# Editing a nanobody against a Salibaculum DUF6455 protein

We began with a nanobody whose three binding loops lay across a largely helical surface of its target, a DUF6455 domain-containing protein from Salibaculum. Every structure and outcome here was computed rather than measured.

The target, possibly one domain of the full protein: MTKLGDTREHYWLMLGMARARGVDLGQAMKDGRLSAPDYAEMVTACRSCTQPGACRKLLDSHASLATGPGYCVNQDKLSALAE

The starting nanobody: QVQLVETGGGLVQAGGSLRLSCAASGSTSSIDEMGWFRQAPGKEREFVATILWVIGDTYYADSVKGRFTISRDNGKNMVYLQMHSLKPEDTAIYYCAAIVESPRSYSDAIKYWGQGTQVTVSS

Backbone model:
């Protein structure tokens, strides 16, 4: 049985990826474009990622990403929120 | 800029209880995590408890598990630390912290600190 990654670690990785993709999750919640349950689901999805080390390195070296890495399970959601 | 103001510190007998409060103001919509740290005389500031702001998950230092509870009031931008079964070893200045993601780099998260509130536990 595959264990999910650490919640706090992935909470911050997900936030970092959103920022790098130009998505302001706080504003999306204020605008009604993202619910609290949706936010929690994004964190849980991020915890299923097997590439947290690569993600951290990417985010440490890039302030901005035009597209997310192929392994990011939140890629489609973040693209939709960026619109 | 986030400003943090702690209240609720004081003198209490061992075994007693206190509740600390922290009010956040300013750019509070950017806060991603809040928590409490403490610093005893001659020691480094140490982690006490934290809460992930949006999802509500909580984390505690081993030395306070079962005795302290962190909670939040999202509508008022308040975080609380309920302390029970206090020990002389809990004597410290308690600092509220707010953690905000950096716009420049993932690893450079921005921490804002309150001025601290003294908790003194006498035996």
């Amino acid at each position: 049985m595959t264990k999910l990654g650490d919640t706090r670690e992935h909470y911050w990785l997900m936030l970092g990826m959103a920022r790098a993709r130009g998505v302001d999750l706080g504003q999306a919640m204020k605008d009604g474009r993202l619910s609290a349950p949706d936010y929690a689901e994004m964190v849980t999805a991020c915890r299923s990622c097997t590439q947290p080390g690569a993600c951290r390195k990417l985010l440490d070296s890039h302030a901005s990403l035009a597209t997310g890495p192929g392994y990011c399970v939140n890629q489609d959601k973040l693209s939709a929120l960026a619109e | 800029q986030v400003q943090l103001v702690e209240t609720g510190g004081g003198l209490v007998q061992a075994g007693g209880s206190l509740r600390l409060s922290c009010a956040a103001s300013g750019s509070t919509s950017s806060i991603d995590e809040m928590g409490w740290f403490r610093q005893a005389p001659g020691k480094e500031r140490e982690f006490v408890a934290t809460i992930l702001w949006v999802i509500g998950d909580t984390y505690y230092a081993d030395s306070v598990k079962g005795r302290f509870t962190i909670s939040r009031d999202n509508g008022k931008n308040m975080v609380y630390l309920q302390m029970h079964s206090l020990k002389p070893e809990d004597t410290a200045i308690y600092y509220c912290a707010a953690i905000v993601e950096s716009p420049r780099s993932y690893s450079d998260a921005i921490k804002y600190w309150g001025q601290g509130t003294q908790v003194t536990v006498s035996s």

Residues were numbered sequentially along each chain, without an antibody numbering scheme. In CDR1, the binder's Asp32 rested against target Trp12 and Leu15, while binder Glu33 made a salt bridge with target Arg8 and a hydrogen bond to Trp12. In CDR2, Leu52, Val54 and Ile55 together covered a mostly hydrophobic target patch that included Tyr11, Met29, Tyr39, Ala40 and Val43. In CDR3, Glu101 paired with target Arg19, and the binder's Tyr106 lay against target Trp12, Leu13, Arg56 and Leu59.

## 1. Asp32 to Phe, Glu101 to Pro, Ser105 to Gly and Tyr106 to Phe

With these edits, the nanobody's predicted affinity for the target decreased. The new Phe32, Pro101 and Phe106 all touched target Trp12, but the salt bridge to target Arg19 and the hydrogen bond to target Arg56 were gone. Those polar losses may have mattered, though we could not single out any edit. We kept the starting design.

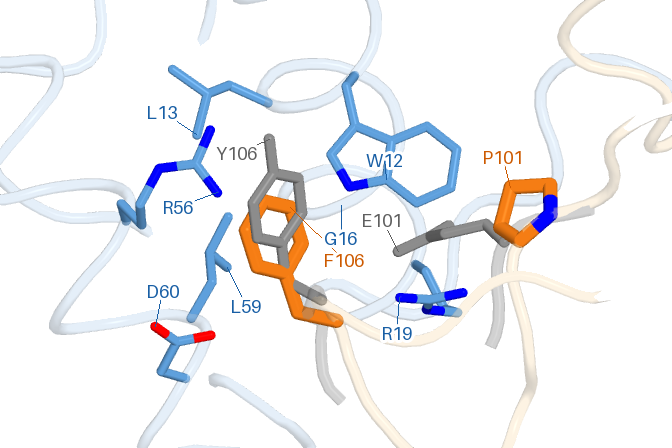
Tyr106 to Phe and Glu101 to Pro, with old side chains gray, new ones orange, and target residues, including Trp12, Arg19 and Arg56, blue. In every panel, a dashed line is a polar contact in that particular model; a bond that most other predictions lack is treated as absent in the text.

## 2. Ile55 to Arg and Ser105 to Asn

We introduced this pair, and what we got was a steep decline in predicted binding. Binder Ile55 had nestled among target Tyr11, Tyr39, Ala40 and Val43, whereas Ser105 had only grazed the target. A long, charged arginine plausibly suited that hydrophobic patch poorly, but the variant could not be placed reliably, so its contacts were unknown.

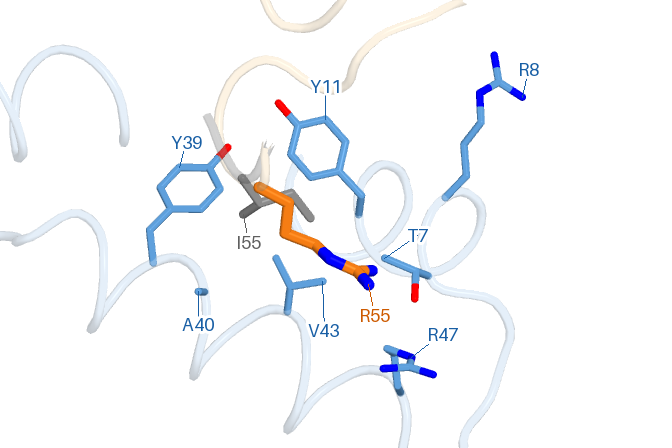
Ile55 to Arg, with the variant laid onto the earlier design's pose, near target Tyr11, Tyr39, Ala40 and Val43.

## 3. Tyr106 to Arg

Seemingly, this variant's predicted affinity was about the same as that of the best design so far. The tyrosine's broad contacts gave way to an arginine lying against target Asp60 and hydrogen-bonding to its backbone. Perhaps one set of contacts made up for the other. The tyrosine stayed.

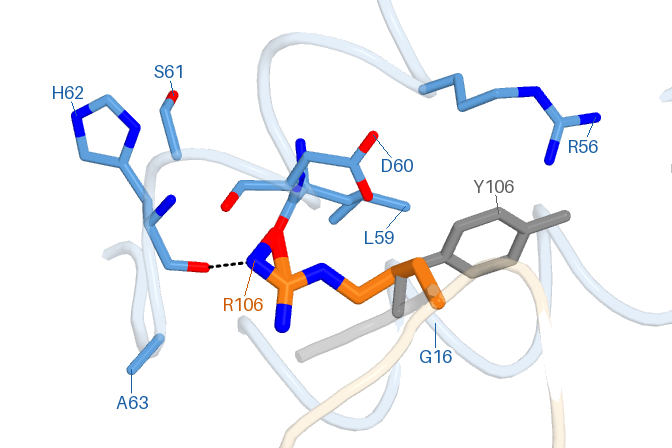
Tyr106 to Arg, near target Arg56, Leu59 and Asp60.

## 4. Ala109 to Lys

The lysine variant's modelled affinity increased. Alanine at this CDR3 position had hardly reached target Trp12, while lysine lay against it, as a long, positively charged side chain readily does with an aromatic ring. The binder also gained backbone hydrogen bonds, from Pro103 to target Arg19 and from Tyr106 to target Asp60, suggesting a better-seated loop. We carried Lys109 forward.

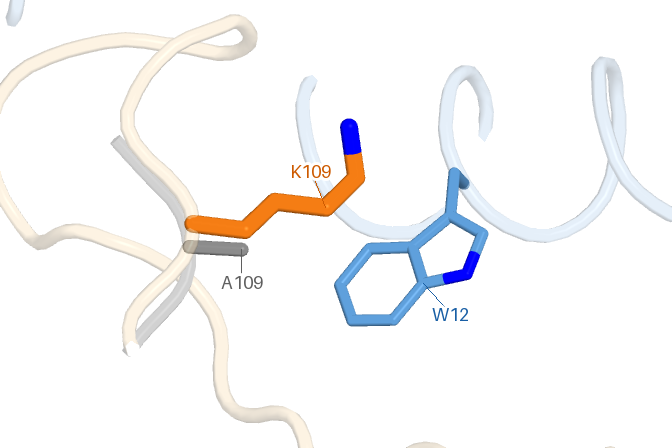
Ala109 to Lys, beside target Trp12.

## 5. Asp32 to Glu and Ile99 to Leu

These two conservative edits brought an improvement in predicted binding. Glu32, one carbon longer than aspartate, kept the old contacts and added both packing and another hydrogen bond with target Tyr11. In CDR3, Leu99 touched target Trp12 as isoleucine had. The visible gain was at position 32, but either edit could have contributed, and we carried both forward.

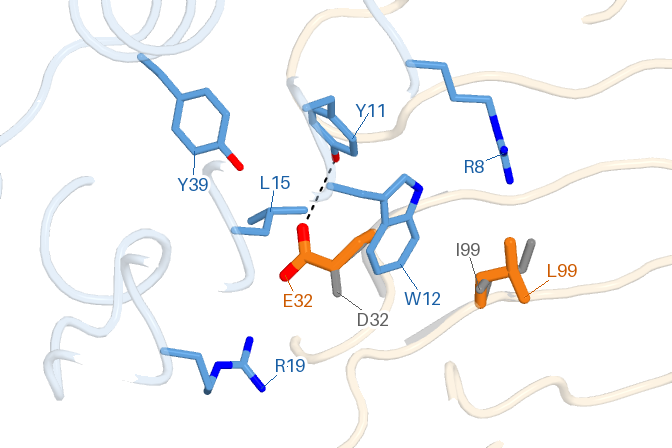
Asp32 to Glu and Ile99 to Leu, near target Tyr11, Trp12 and Leu15.

## 6. Leu99 to Ile and Tyr106 to Asn

Compared with the best design so far, this variant's computed affinity appeared lower. Binder position 99 still touched target Trp12. Asn106 gave up target Trp12, Leu13 and Arg56, and instead hydrogen-bonded to target Arg19 and the backbone of His62 and Ala63. The binder's Asp108 also came near the similarly charged target Asp60. The cost could have come from this rearrangement or from undoing Leu99, and we took neither edit from this step.

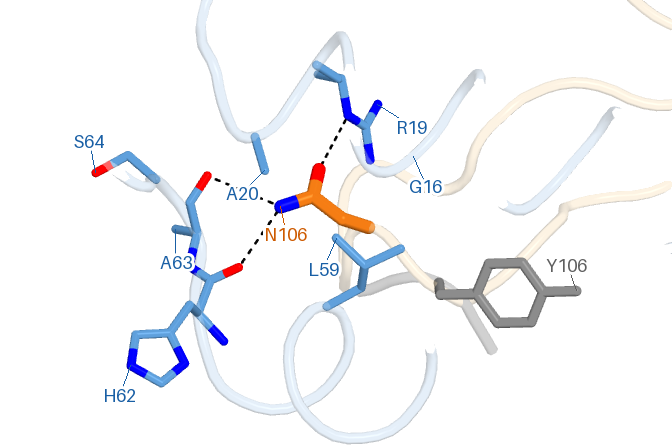
Tyr106 to Asn, near target Arg19, His62 and Ala63.

## 7. Glu32 to Leu and Val54 to Asp

This variant's predicted affinity decreased sharply. Leu32 could not make glutamate's side-chain hydrogen bond to target Tyr11. Binder Asp54 gained a hydrogen bond to target Tyr39 but left target Met29, and its neighbour Ile55 came away from target Ala40 and Val43. A charge may have unsettled the hydrophobic patch, although the two edits were not tested apart.

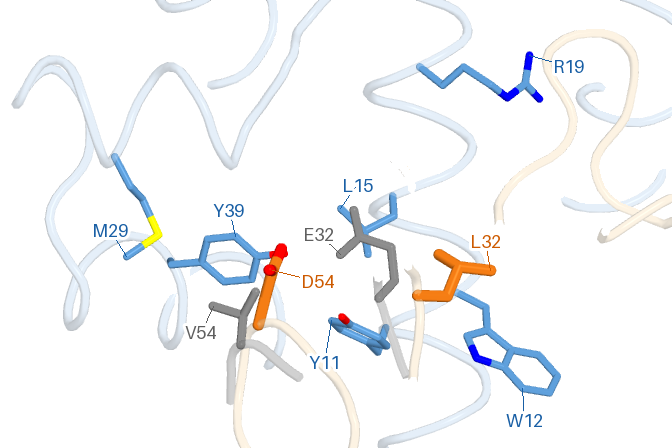
Glu32 to Leu and Val54 to Asp, near target Tyr11, Met29 and Tyr39.

## 8. Leu99 to Tyr

We put in the tyrosine and got a decline in modelled binding. It still touched target Trp12, and binder Thr50 now reached target Arg8, but binder Glu32 no longer rested against target Tyr11. The bulkier ring may have nudged the neighbouring contacts out of place. Leucine stayed.

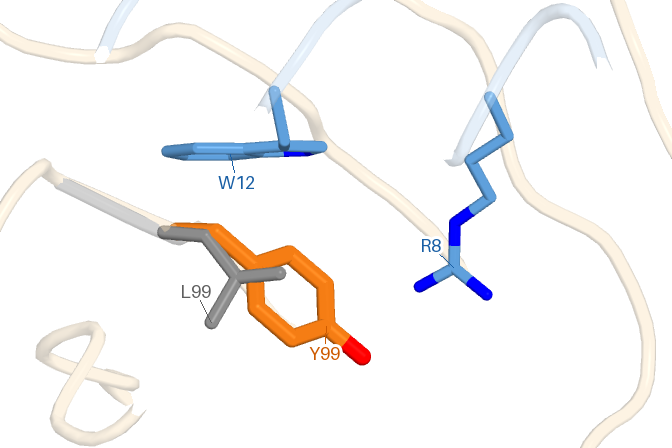
Leu99 to Tyr, beside target Arg8 and Trp12.

## 9. Glu101 to Leu

The leucine variant's predicted affinity seemed lower than that of the best design so far. Leucine remained against target Trp12 and Arg19, but could form neither the salt bridge with Arg19 nor the hydrogen bond to the backbone of target Gly16. Binder Glu32 also loosened its hold on target Tyr11. In this setting, apparently, nothing repaid those losses.

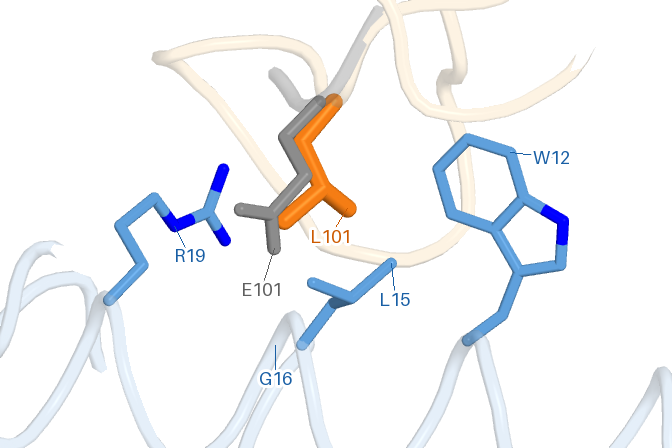
Glu101 to Leu, near target Trp12, Gly16 and Arg19.

## 10. Asp57 to Ile, Glu101 to Ala, Arg104 to Asp and Tyr106 to Leu

Here the computed affinity fell a long way. Binder Ile57 drew closer to target Thr7, but Ala101 kept only packing against target Arg19, and Asp104 found no lasting partner. Binder Leu106 shifted toward target Ala20, His62 and Ala63. Positions 101 and 106 had thus both left target Trp12, one possible cause among several.

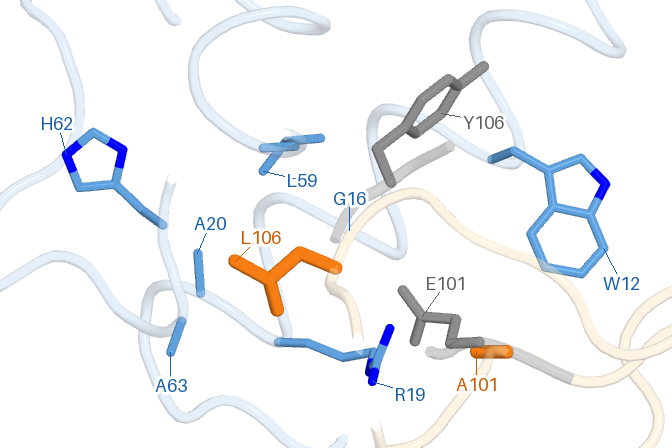
Tyr106 to Leu and Glu101 to Ala, near target Trp12, Arg19 and Leu59.

## 11. Leu52 to Ile and Pro103 to Val

These edits gave us a large decline in predicted binding. Binder Ile52 still touched target Arg8 and Tyr11, and Val103 reached target Arg19. However, the binder's Glu32 and Trp53 lost their backbone hydrogen bonds to Tyr11, and its Glu33 no longer packed against target Trp12. Branching nearer the backbone at 52, or losing proline's rigidity at 103, might have shifted the loops.

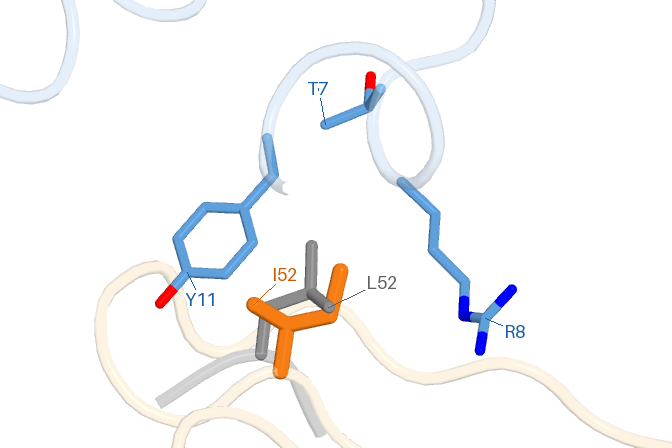
Leu52 to Ile, near target Thr7, Arg8 and Tyr11.

## 12. Glu101 to Ile

Set against the best design so far, this variant's modelled affinity looked lower. Isoleucine touched target Trp12 and Leu15 but lost Arg19, salt bridge included. Binder Tyr106 slid from target Trp12 and Leu13 toward Gly16, Arg19 and Ala20, and binder Glu32 lost a hydrogen bond to target Tyr11. As with leucine, a hydrophobic swap alone seemed unable to replace glutamate's polar contacts.

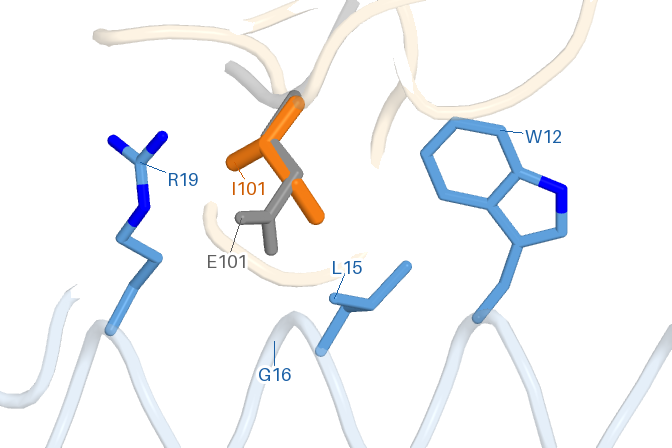
Glu101 to Ile, near target Trp12, Leu15 and Arg19.

## 13. Val54 to Gln

The glutamine variant's predicted affinity was roughly maintained. Gln54 kept the backbone hydrogen bond to target Tyr11 and the contact with Tyr39, trading target Met29 for packing against Tyr11. This position apparently tolerated a neutral polar side chain, but with no gain we kept valine.

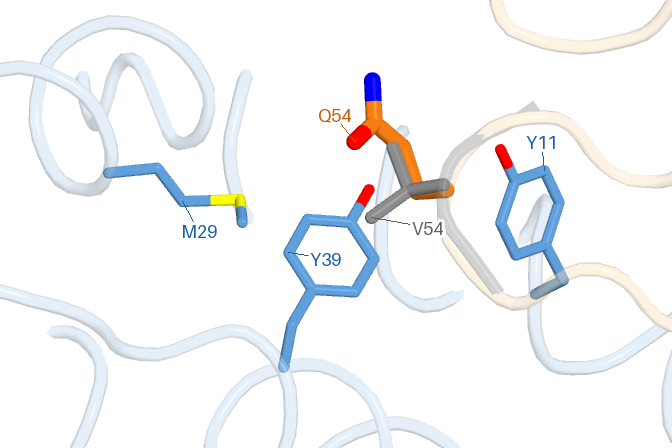
Val54 to Gln, near target Tyr11, Met29 and Tyr39.

## 14. Lys109 to Val

We introduced valine, and what followed was a decline in computed binding. It still touched target Trp12, but binder Glu32 lost its packing against target Tyr11. Since alanine had also fared worse than lysine, length or positive charge probably mattered here. Lysine stayed.

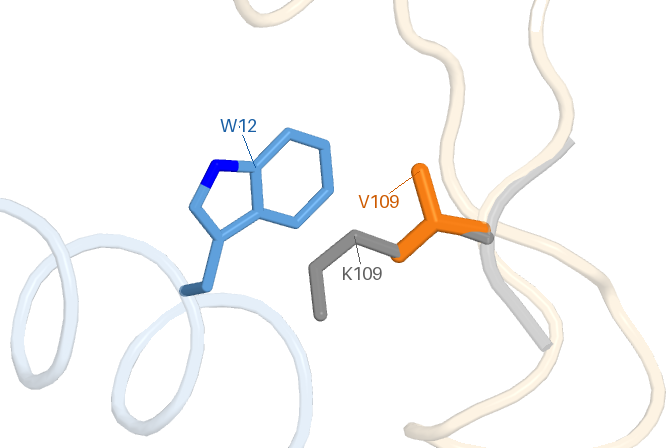
Lys109 to Val, beside target Trp12.

## 15. Leu52 to Ala, Asp57 to Asn, Glu101 to Thr and Lys109 to Ile

Seemingly, this variant's predicted affinity was far below that of the best design so far. In the binder, Ala52 no longer reached target Arg8, and Thr101 retained only packing against target Arg19. Asn57 still just brushed target Thr7, and Ile109 stayed on target Trp12. Binder Trp53 and Val54 also lost their backbone hydrogen bonds to target Tyr11. Several losses probably added up.

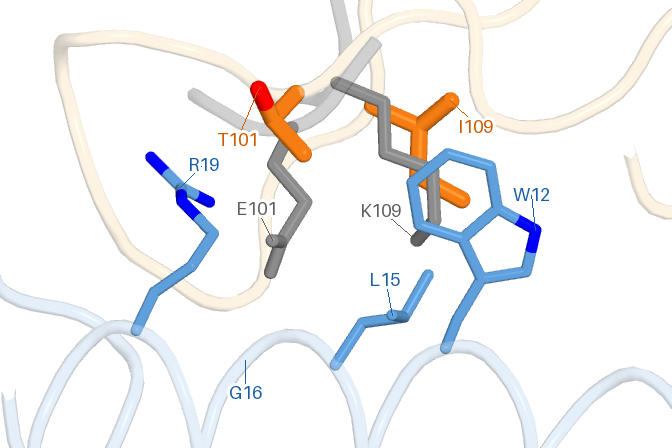
Glu101 to Thr and Lys109 to Ile, near target Trp12, Leu15 and Arg19.

## 16. Trp53 to Ile

The isoleucine variant's modelled affinity held about level. The tryptophan had engaged target Tyr11 through a backbone hydrogen bond, so its ring was perhaps dispensable. Yet isoleucine only grazed Tyr11, and binder Glu32 lost a hydrogen bond there too. The contacts did not explain why this cost so little, and we left the design unchanged.

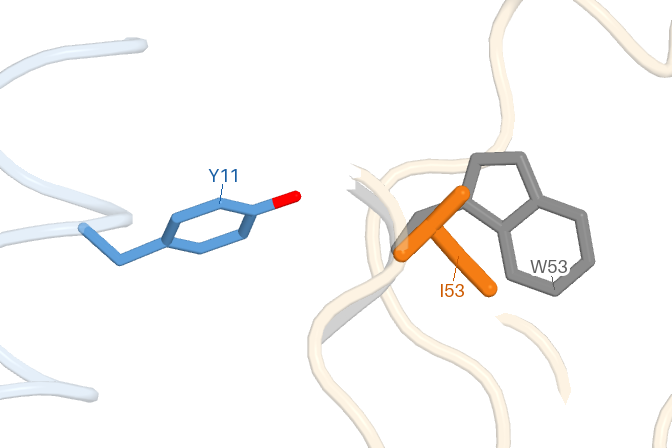
Trp53 to Ile, beside target Tyr11.

## 17. Trp53 to Val, Tyr59 to Arg, Glu101 to Leu and Tyr106 to Asn

We made these edits together and got an improvement in predicted binding. In CDR2, Val53 only skimmed target Tyr11, while Arg59 stayed against target Arg8 and formed a new salt bridge with target Asp6. In CDR3, Leu101 gave up its salt bridge but lay against target Trp12, Gly16 and Arg19. Asn106 again hydrogen-bonded to target Arg19 and the backbone of His62 and Ala63, and binder Ser105 gained hydrogen bonds to target Arg19 and Asp60.

Recall that Leu101 had fared worse alone, as had Asn106 alongside Ile99. Perhaps leucine became acceptable once Arg19 had other polar partners, or perhaps the new salt bridge outweighed the losses. No variant separated these possibilities, and we kept all four edits.

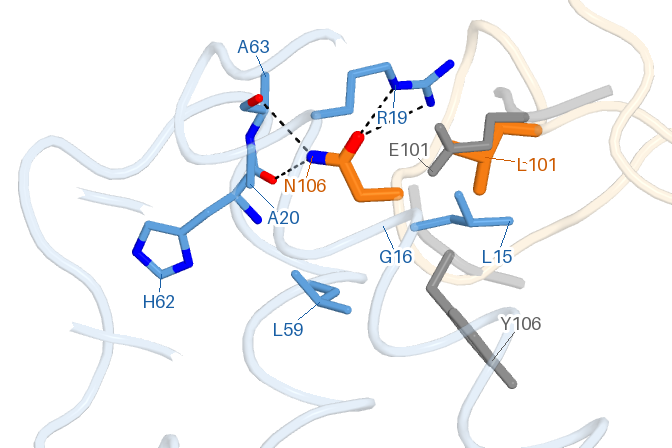
Tyr106 to Asn and Glu101 to Leu, near target Gly16, Arg19, His62 and Ala63.

## What the predictions favored

That last step gave the best design overall, with a confidently modelled interface and predicted binding far better than at the start. It carried Glu32, Val53, Arg59, Leu99, Leu101, Asn106 and Lys109.

Its sequence: QVQLVETGGGLVQAGGSLRLSCAASGSTSSIEEMGWFRQAPGKEREFVATILVVIGDTRYADSVKGRFTISRDNGKNMVYLQMHSLKPEDTAIYYCAALVLSPRSNSDKIKYWGQGTQVTVSS

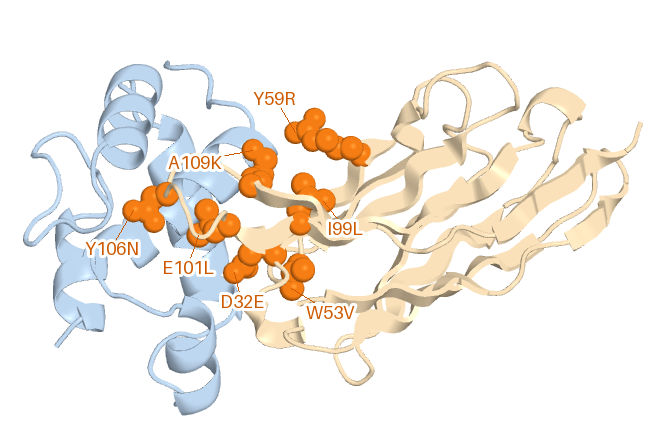
The whole final complex, with the target pale blue, the binder pale orange, and side chains that differ from the start as orange spheres.

So what did this target want? The predictions favored a binder that surrounded target Tyr11 and Trp12, with glutamate at 32, leucine at 99 and a long, positive lysine at 109. They favored aliphatic side chains at binder positions 52 and 55, with valine or neutral glutamine at 54, while position 53 could do without its ring. Toward the edge, opposite charges met: binder Arg59 with target Asp6, and the never-edited binder Glu33 with target Arg8. Target Arg19 seemed to want polar partners, either binder Glu101 or, in the final combination, Ser105 and Asn106 alongside Leu101.

The predictions disfavored tyrosine at binder position 99, short side chains at 109, and a lone hydrophobic replacement of Glu101. Some of the steepest declines came with a charge at 54 or 55, or with lost backbone hydrogen bonds to target Tyr11. Those variants all carried several edits, so the blame was uncertain, but the predictions favored keeping that patch uncharged and the loops seated against Tyr11.